Designing a nanobody against a bacterial Smr domain

The nanobody covered a patch near the C-terminal end of its target, a bacterial Smr domain-containing protein. Part of this surface was helical, with exposed leucines and a proline. The rest was loop, offering a phenylalanine, serines and backbone groups available for hydrogen bonding.

Target sequence: MSVRIVNVEEGFPTRDQALQKLAAAMPRARKDGITVLKVIHGYGSTGVGGILRPVIRNFLRQEKEAGSIQLFVNGESFSSFDTRSKQLLAGAPELLLDSDLGGNNKGVTLILL

Starting nanobody sequence: QVQLAETGGGLVQPGGARTLSCAASESSIRLSLMGWYRQAPGKPRELVAEINSDGNAAYGDSLKGRFTISRDNAANTVNLQMNNLAPEDTALYYCNALALVRGAIVDYWGQGTQVTVSS

Backbone model:
Amino acid sequence: MSVRIVNVEEGFPTRDQALQKLAAAMPRARKDGITVLKVIHGYGSTGVGGILRPVIRNFLRQEKEAGSIQLFVNGESFSSFDTRSKQLLAGAPELLLDSDLGGNNKGVTLILL
Amino acid sequence: QVQLAETGGGLVQPGGARTLSCAASESSIRLSLMGWYRQAPGKPRELVAEINSDGNAAYGDSLKGRFTISRDNAANTVNLQMNNLAPEDTALYYCNALALVRGAIVDYWGQGTQVTVSS
Repeated sequence: MSVRIVNVEEGFPTRDQALQKLAAAMPRARKDGITVLKVIHGYGSTGVGGILRPVIRNFLRQEKEAGSIQLFVNGESFSSFDTRSKQLLAGAPELLLDSDLGGNNKGVTLILL
Repeated sequence: QVQLAETGGGLVQPGGARTLSCAASESSIRLSLMGWYRQAPGKPRELVAEINSDGNAAYGDSLKGRFTISRDNAANTVNLQMNNLAPEDTALYYCNALALVRGAIVDYWGQGTQVTVSS
């Protein structure tokens, strides 16, 4: 309801293709009343995750600096120890049931739009 | 309404160990995230450890791997095993549980159990 998953690693995309998919998903999510995007980009040497994770997170840093998103949280930091994670939970309380909460999932990044 | 009851506190020597336990009262409310906070005199309350219903746990950086949280979903209990205790661990330890009730996050707190580490 308040959370949407966007898989940007599927199909072994280039960096630009992955960024385009994420950039297109953000305004659609806002229009649909989605408050949190969970981006699946992977990590490590298998597939494209080792390339995509830093590219996606650098893009999100720029989007946060520009004021286009409120914040983002690396999946490995998603827990009550992280102040930004508390803001995610406030924006989408159903994340309390998300198995990645406390799961140290390096292959995802969560965005508060 | 959920009540949380802590046990296991007390006086312990430096280097010692303790297990804190927290039991949730029977209720129709499904508890999601459970954990332990502590508050030392003159300090703000801090999160020590938390564990979700899938068994995924997170810990405060200052614990240096000395504490382990575990959970029994059938018994609605959560335990904190504390090893190699030091005077810095002296605090009132609180059990905490979160639930999603009608779309909102609701907190439940125990009364706290004191752990005192003295030389």

Residues are numbered sequentially along each chain, not by an antibody scheme. All the structures and outcomes here were computed, with designs judged at their predicted interface, and nothing was measured. Each variant was made from the running best and compared with it.

The first variant was Ile105Phe, in the binder's CDR3, where isoleucine lay against the target's helical residues Leu89, Pro93 and Leu96. When it was introduced, the predicted complex was far weaker, and the starting design stayed the running best. The variant could not be placed reliably on the target. A rigid aromatic ring may have been too bulky for this spot.

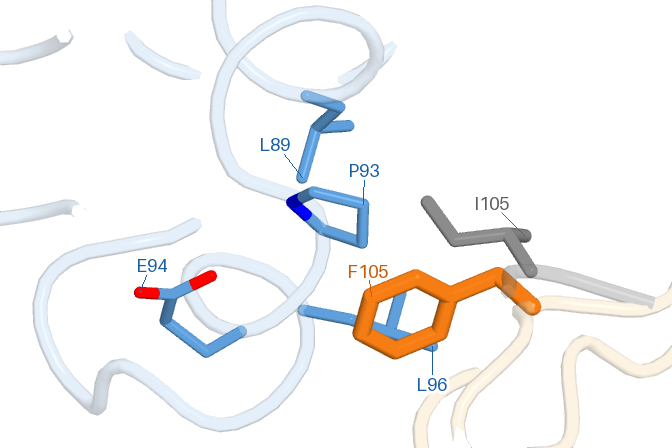
Ile105Phe overlaid on the earlier pose near target Leu89, Pro93 and Leu96, with the old side chain gray, the new one orange and target residues blue. Only one of the repeated predictions is pictured each time, with dashes for its possible hydrogen bonds; the text counts only contacts that most of the models share.

Ser32Arg changed a CDR1 serine that touched target Leu96 and hydrogen-bonded to its backbone. The result was a large loss of predicted affinity, and the mutation was dropped. No dependable binding arrangement emerged. Serine can form a hydrogen bond in very little space, which the long arginine probably could not reproduce.

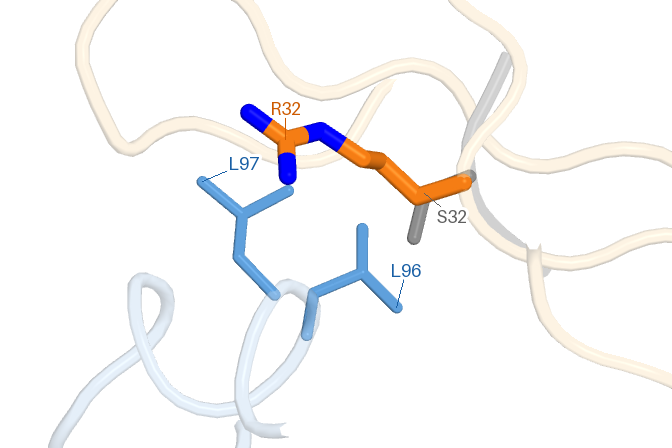
Ser32Arg overlaid on the earlier pose, with target Leu96 and Leu97.

Tyr59Leu replaced a CDR2 tyrosine that only grazed target Phe81. It appeared to improve modelled binding, and this variant became the running best. Leucine made equally marginal contact with Phe81, so the contacts did not explain the gain.

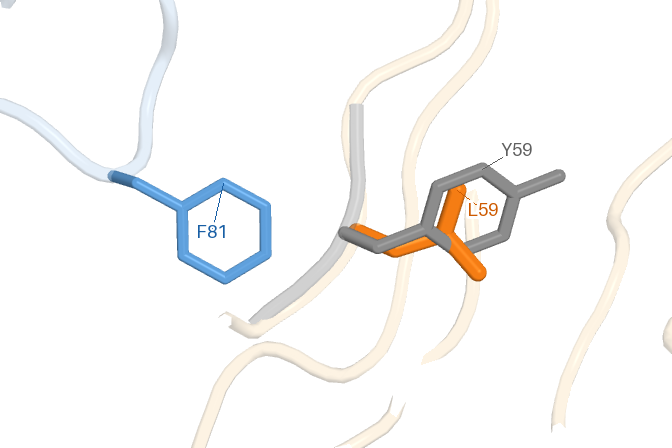
Tyr59Leu beside target Phe81.

Ala104Val enlarged a CDR3 residue that had no consistent contact with the target. Introducing it gave no real shift in predicted binding, so alanine stayed. Valine did not engage the target either, and its extra carbons presumably had nothing to bury against.

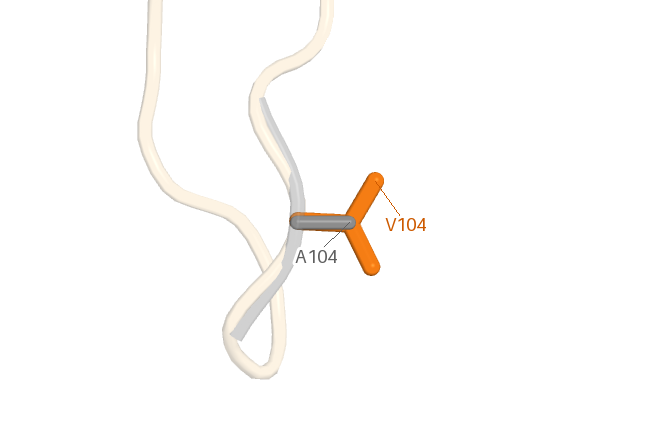
Ala104Val, with no target residue near enough to be drawn.

Ile105Leu returned to the binder isoleucine resting on target Leu89, Pro93 and Leu96. With leucine there, the modelled complex was about as tight as before, and the running best was unchanged. Leucine covered the same residues. Elsewhere, binder Asn56 gained a hydrogen bond to the backbone of target Leu101, while binder Leu100 lost touch with target Leu97. The two isomers seemed interchangeable here.

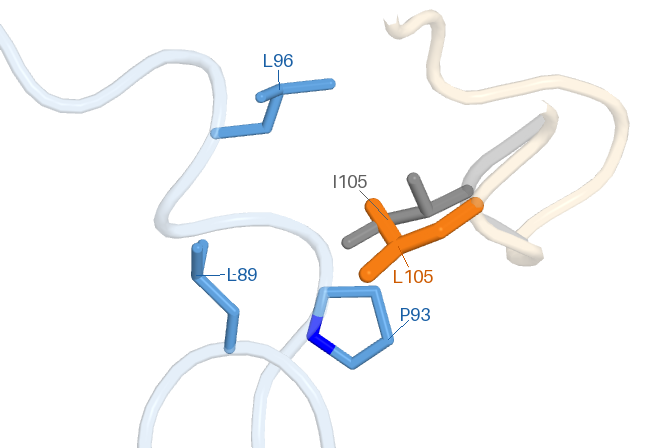
Ile105Leu with target Leu89, Pro93 and Leu96.

Leu33Asp put a negative charge in CDR1, where the running best had leucine nestled against target Leu96 and Leu101. Predicted affinity fell sharply, and leucine was retained. The nanobody adopted a different pose, with Asp33 hydrogen-bonding to target Thr83 and lying close to the like charge of target Asp82. Burying a carboxylate among leucines is costly, which may be why the original pose was abandoned.

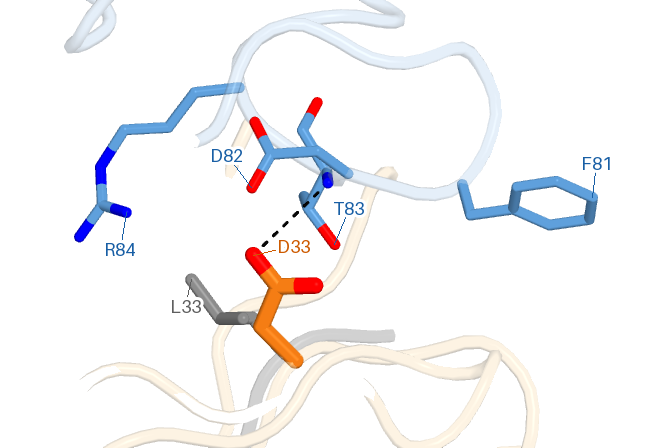
Leu33Asp with target Phe81, Asp82, Thr83 and Arg84, the earlier binder overlaid on the variant's pose.

Leu59Ile revisited the binder position at the fringe of target Phe81. It appeared to have essentially no effect on computed binding and was not adopted. Isoleucine also just brushed the ring, so branching probably mattered little at this distance.

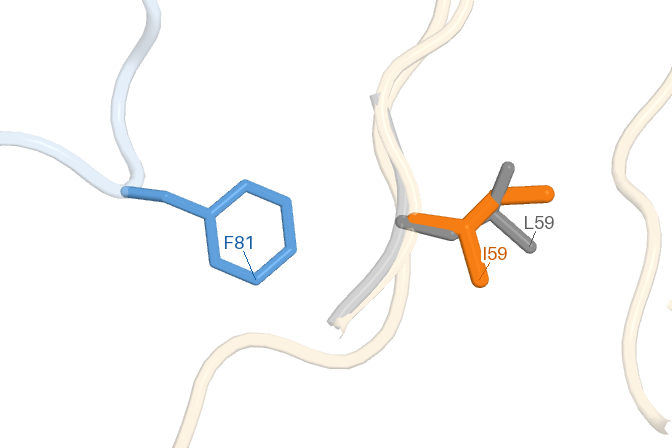
Leu59Ile beside target Phe81.

Gly103Lys added a long, charged side chain to a CDR3 glycine that scarcely reached target Pro93. The substitution left predicted binding about level, and glycine stayed. Lysine hardly touched Pro93 either, and its charge could probably remain in solvent.

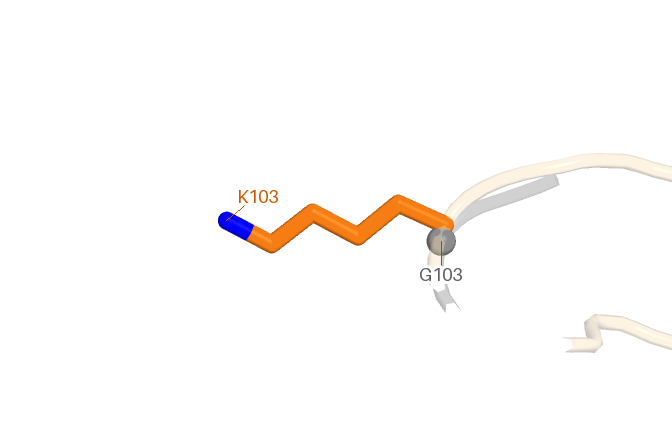
Gly103Lys, with no target residue within drawing range.

Leu98Trp altered a CDR3 leucine that leaned on target Leu96. When tryptophan was introduced, the predicted complex was weaker, so it was set aside. The indole still contacted Leu96 but found no new partner. Its broad, rigid shape may have fitted the space less comfortably.

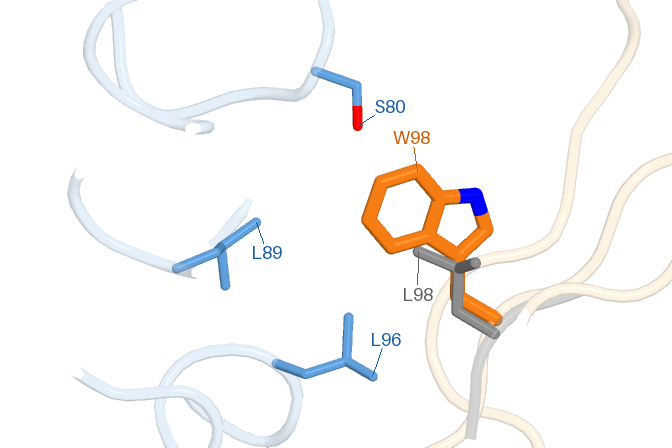
Leu98Trp with target Ser80, Leu89 and Leu96.

Leu100Ile changed the CDR3 leucine lying across target Pro93, Glu94 and Leu97. Predicted affinity was roughly at parity, and the running best stood. Isoleucine kept Pro93 and Leu97 but exchanged Glu94 for Leu96. Binder Asp54 also met target Ser99, and binder Asn56 hydrogen-bonded to the backbone of target Leu101. One hydrophobic side chain apparently served as well as the other, and the added contacts brought no evident benefit.

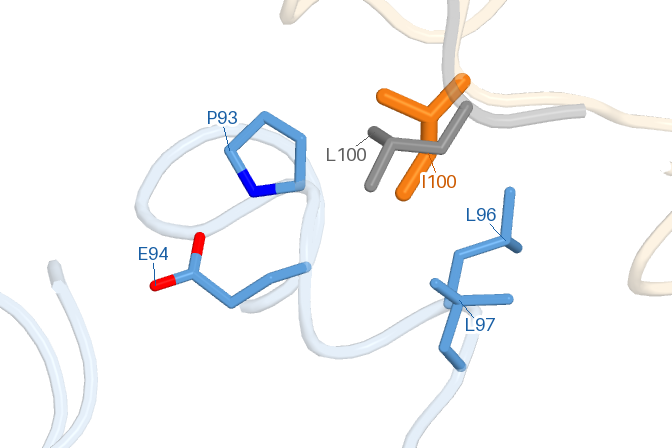
Leu100Ile with target Pro93, Glu94, Leu96 and Leu97.

Ile105Ser put a small polar residue in place of the binder isoleucine on target Leu89, Pro93 and Leu96. It appeared to make little difference to modelled binding and was not carried forward. Serine only skimmed Pro93 and Leu96. Taken with the phenylalanine and leucine variants, this suggested that overfilling the position was costly, whereas filling it contributed little.

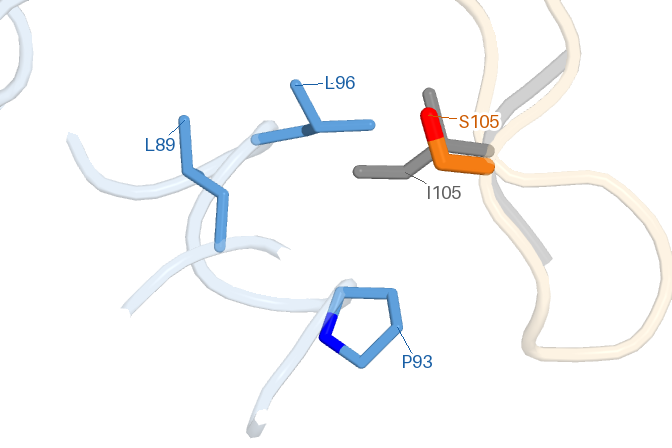
Ile105Ser with target Leu89, Pro93 and Leu96.

Leu33Lys brought a positive charge to the binder position against target Leu96 and Leu101. What followed was a steep decline in predicted binding, and the mutation was discarded. Lysine hydrogen-bonded to the backbone of Leu96, and binder Ile105 reached target Leu97. However, binder Ser32 lost its hydrogen bond and packing with Leu96, and binder Glu50 lost its bond to the backbone of target Ser80. Accommodating either charge here seemed to disturb the surrounding interface.

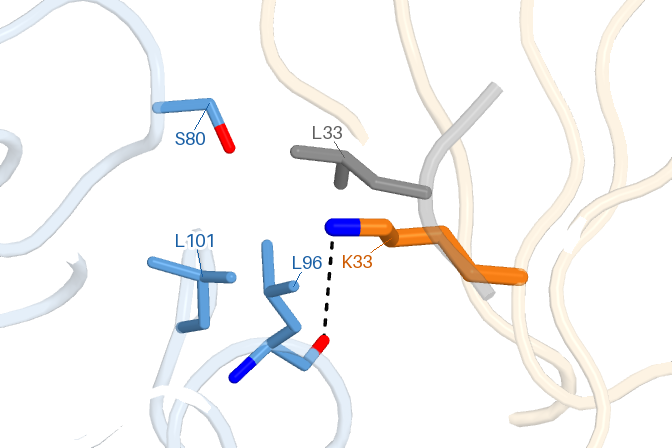
Leu33Lys with target Ser80, Leu96 and Leu101.

Asn52Lys replaced a CDR2 asparagine that hydrogen-bonded to the backbone of target Leu101. With lysine in place, the computed complex was much weaker, so asparagine stayed. The variant's position on the target was uncertain. Although target Asp98 and Asp100 lay nearby, lysine was probably too long to replace a short amide meeting the backbone.

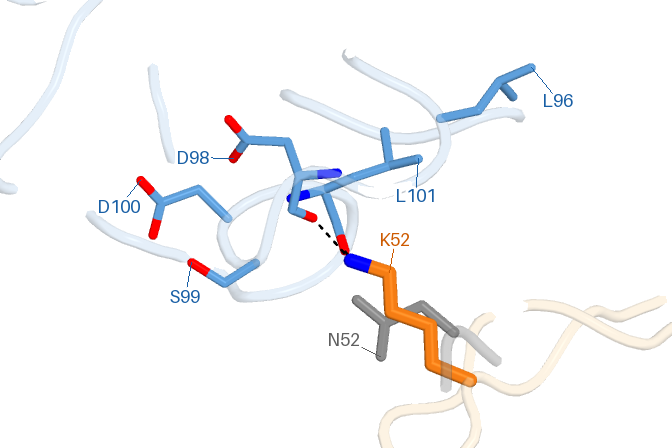
Asn52Lys with target Leu96 and the loop from Asp98 to Leu101.

Leu33Phe offered a larger hydrophobic side chain where binder leucine met target Leu96 and Leu101. The variant showed a large drop in predicted affinity and was not kept. The ring touched Leu101 and target Ser80 but no longer Leu96. Binder Glu50 picked up contact with target Phe81 while losing its packing and backbone hydrogen bond with Ser80, and binder Leu47 also left Ser80. Position 33 therefore seemed to need leucine's size and shape as well as its lack of charge.

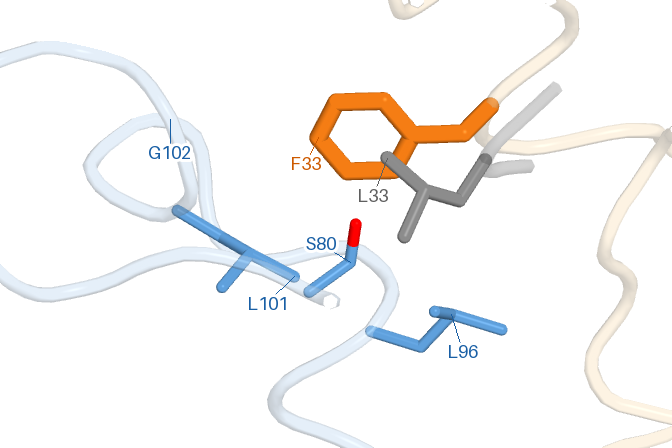
Leu33Phe with target Ser80, Leu96, Leu101 and Gly102.

Leu98Arg placed a positive charge at the CDR3 position that rested on target Leu96. It appeared to strengthen predicted binding and joined Tyr59Leu in a new running best. Arginine maintained the contact with Leu96. Its flexible stem may have fitted where tryptophan's rigid ring did not, and its charge might have suited the acidic residues around this patch. No salt bridge was seen, though, so the contacts left the gain unexplained.

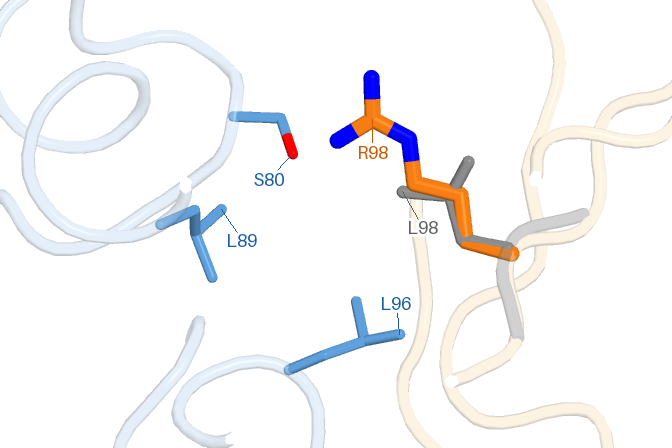
Leu98Arg with target Ser80, Leu89 and Leu96.

Glu50Leu swapped out a CDR2 glutamate that sat against target Ser80 and hydrogen-bonded to both its side chain and its backbone. Introducing leucine brought a severe decline in modelled binding, and glutamate was retained. No trustworthy pose was found. Leucine's side chain cannot form hydrogen bonds, so this anchor on the target loop was probably lost.

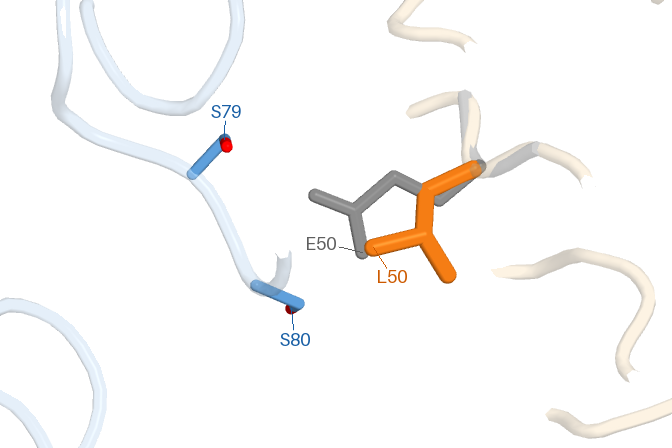
Glu50Leu overlaid on the earlier pose, with target Ser79 and Ser80.

Leu100Phe enlarged the binder residue spanning target Pro93, Glu94 and Leu97. When it was introduced, the predicted complex was hardly different, and leucine stayed. Phenylalanine touched the same residues. This site seemed open enough to accept a ring without rewarding it.

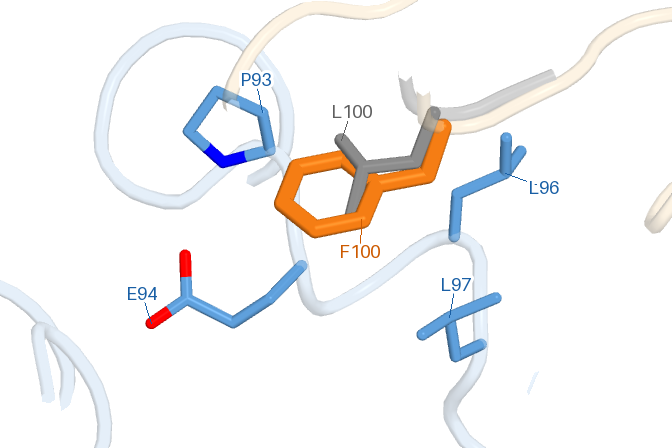
Leu100Phe with target Pro93, Glu94, Leu96 and Leu97.

Ala58Val added bulk to a CDR2 alanine in contact with target Phe81. It gave a gain in predicted affinity, and the variant became the running best. Valine retained Phe81 and also reached target Ser79 and Gly102. Binder Asn56 gained contact with Gly102 and a hydrogen bond to the backbone of target Leu101. That bond had also appeared in neutral variants, so the likelier explanation was that valine filled a small gap between the target's loops.

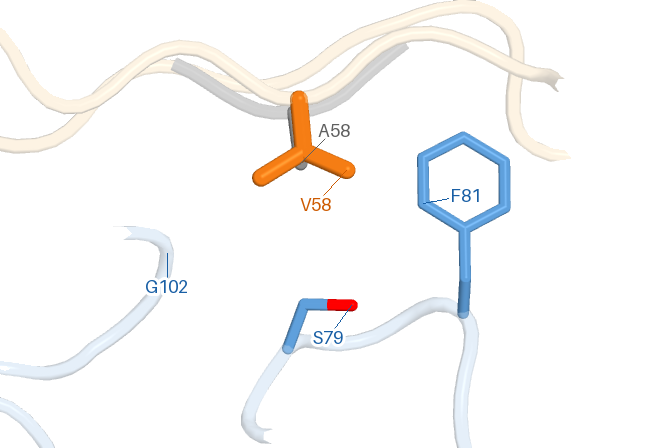
Ala58Val with target Ser79, Phe81 and Gly102.

Leu100Lys put a positive charge on the binder residue covering target Pro93, Glu94 and Leu97. It appeared to impair computed binding greatly and was left out. Lysine held no lasting contact with the target, even with the oppositely charged Glu94. Since isoleucine and phenylalanine were both tolerated, the position probably required hydrophobic character more than a particular shape.

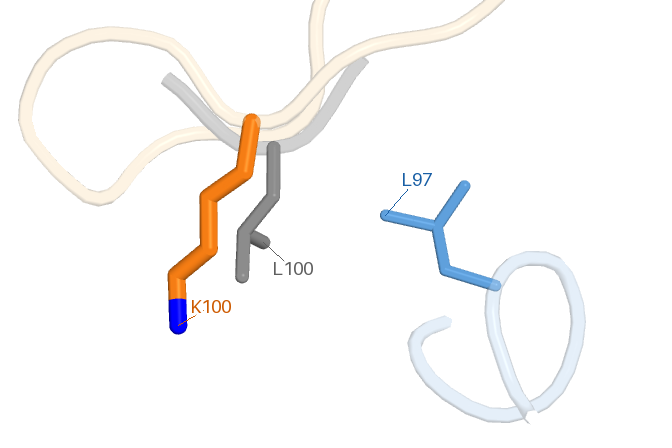
Leu100Lys near target Leu97, the earlier binder overlaid on the variant's pose.

The best design overall was Ala58Val/Tyr59Leu/Leu98Arg. It was predicted to bind far better than the starting nanobody, and its interface was modelled with confidence.

Final nanobody sequence: QVQLAETGGGLVQPGGARTLSCAASESSIRLSLMGWYRQAPGKPRELVAEINSDGNAVLGDSLKGRFTISRDNAANTVNLQMNNLAPEDTALYYCNARALVRGAIVDYWGQGTQVTVSS

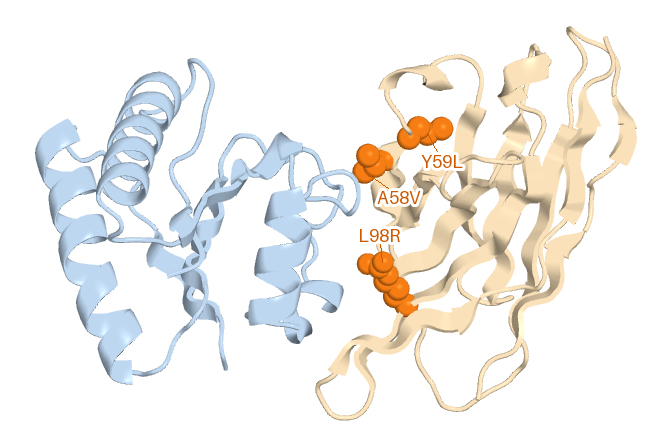
The whole final complex, with the target pale blue, the binder pale orange and the side chains that differ from the start as orange spheres.

On the target's helical surface, the predictions favored a small hydrogen-bonding serine at binder position 32, leucine at 33 against target Leu96 and Leu101, and a hydrophobic residue at 100 over target Pro93 and Leu97. Along the loops, they favored Glu50 bonding to target Ser80, Asn52 bonding to the backbone of target Leu101, and valine at 58 beside target Phe81. Binder Leu47 and Asn56 also contacted these loops but were never varied. Arginine at 98 and leucine or isoleucine at 59 were preferred for less clear reasons, while binder positions 103 and 104 tolerated the changes tried, and 105 accepted leucine or serine. The changes to avoid, by these predictions, were aromatic bulk at binder positions 33, 98 and 105, either charge at 33, lysine at 100, long basic side chains at 32 and 52, and a nonpolar replacement for Glu50.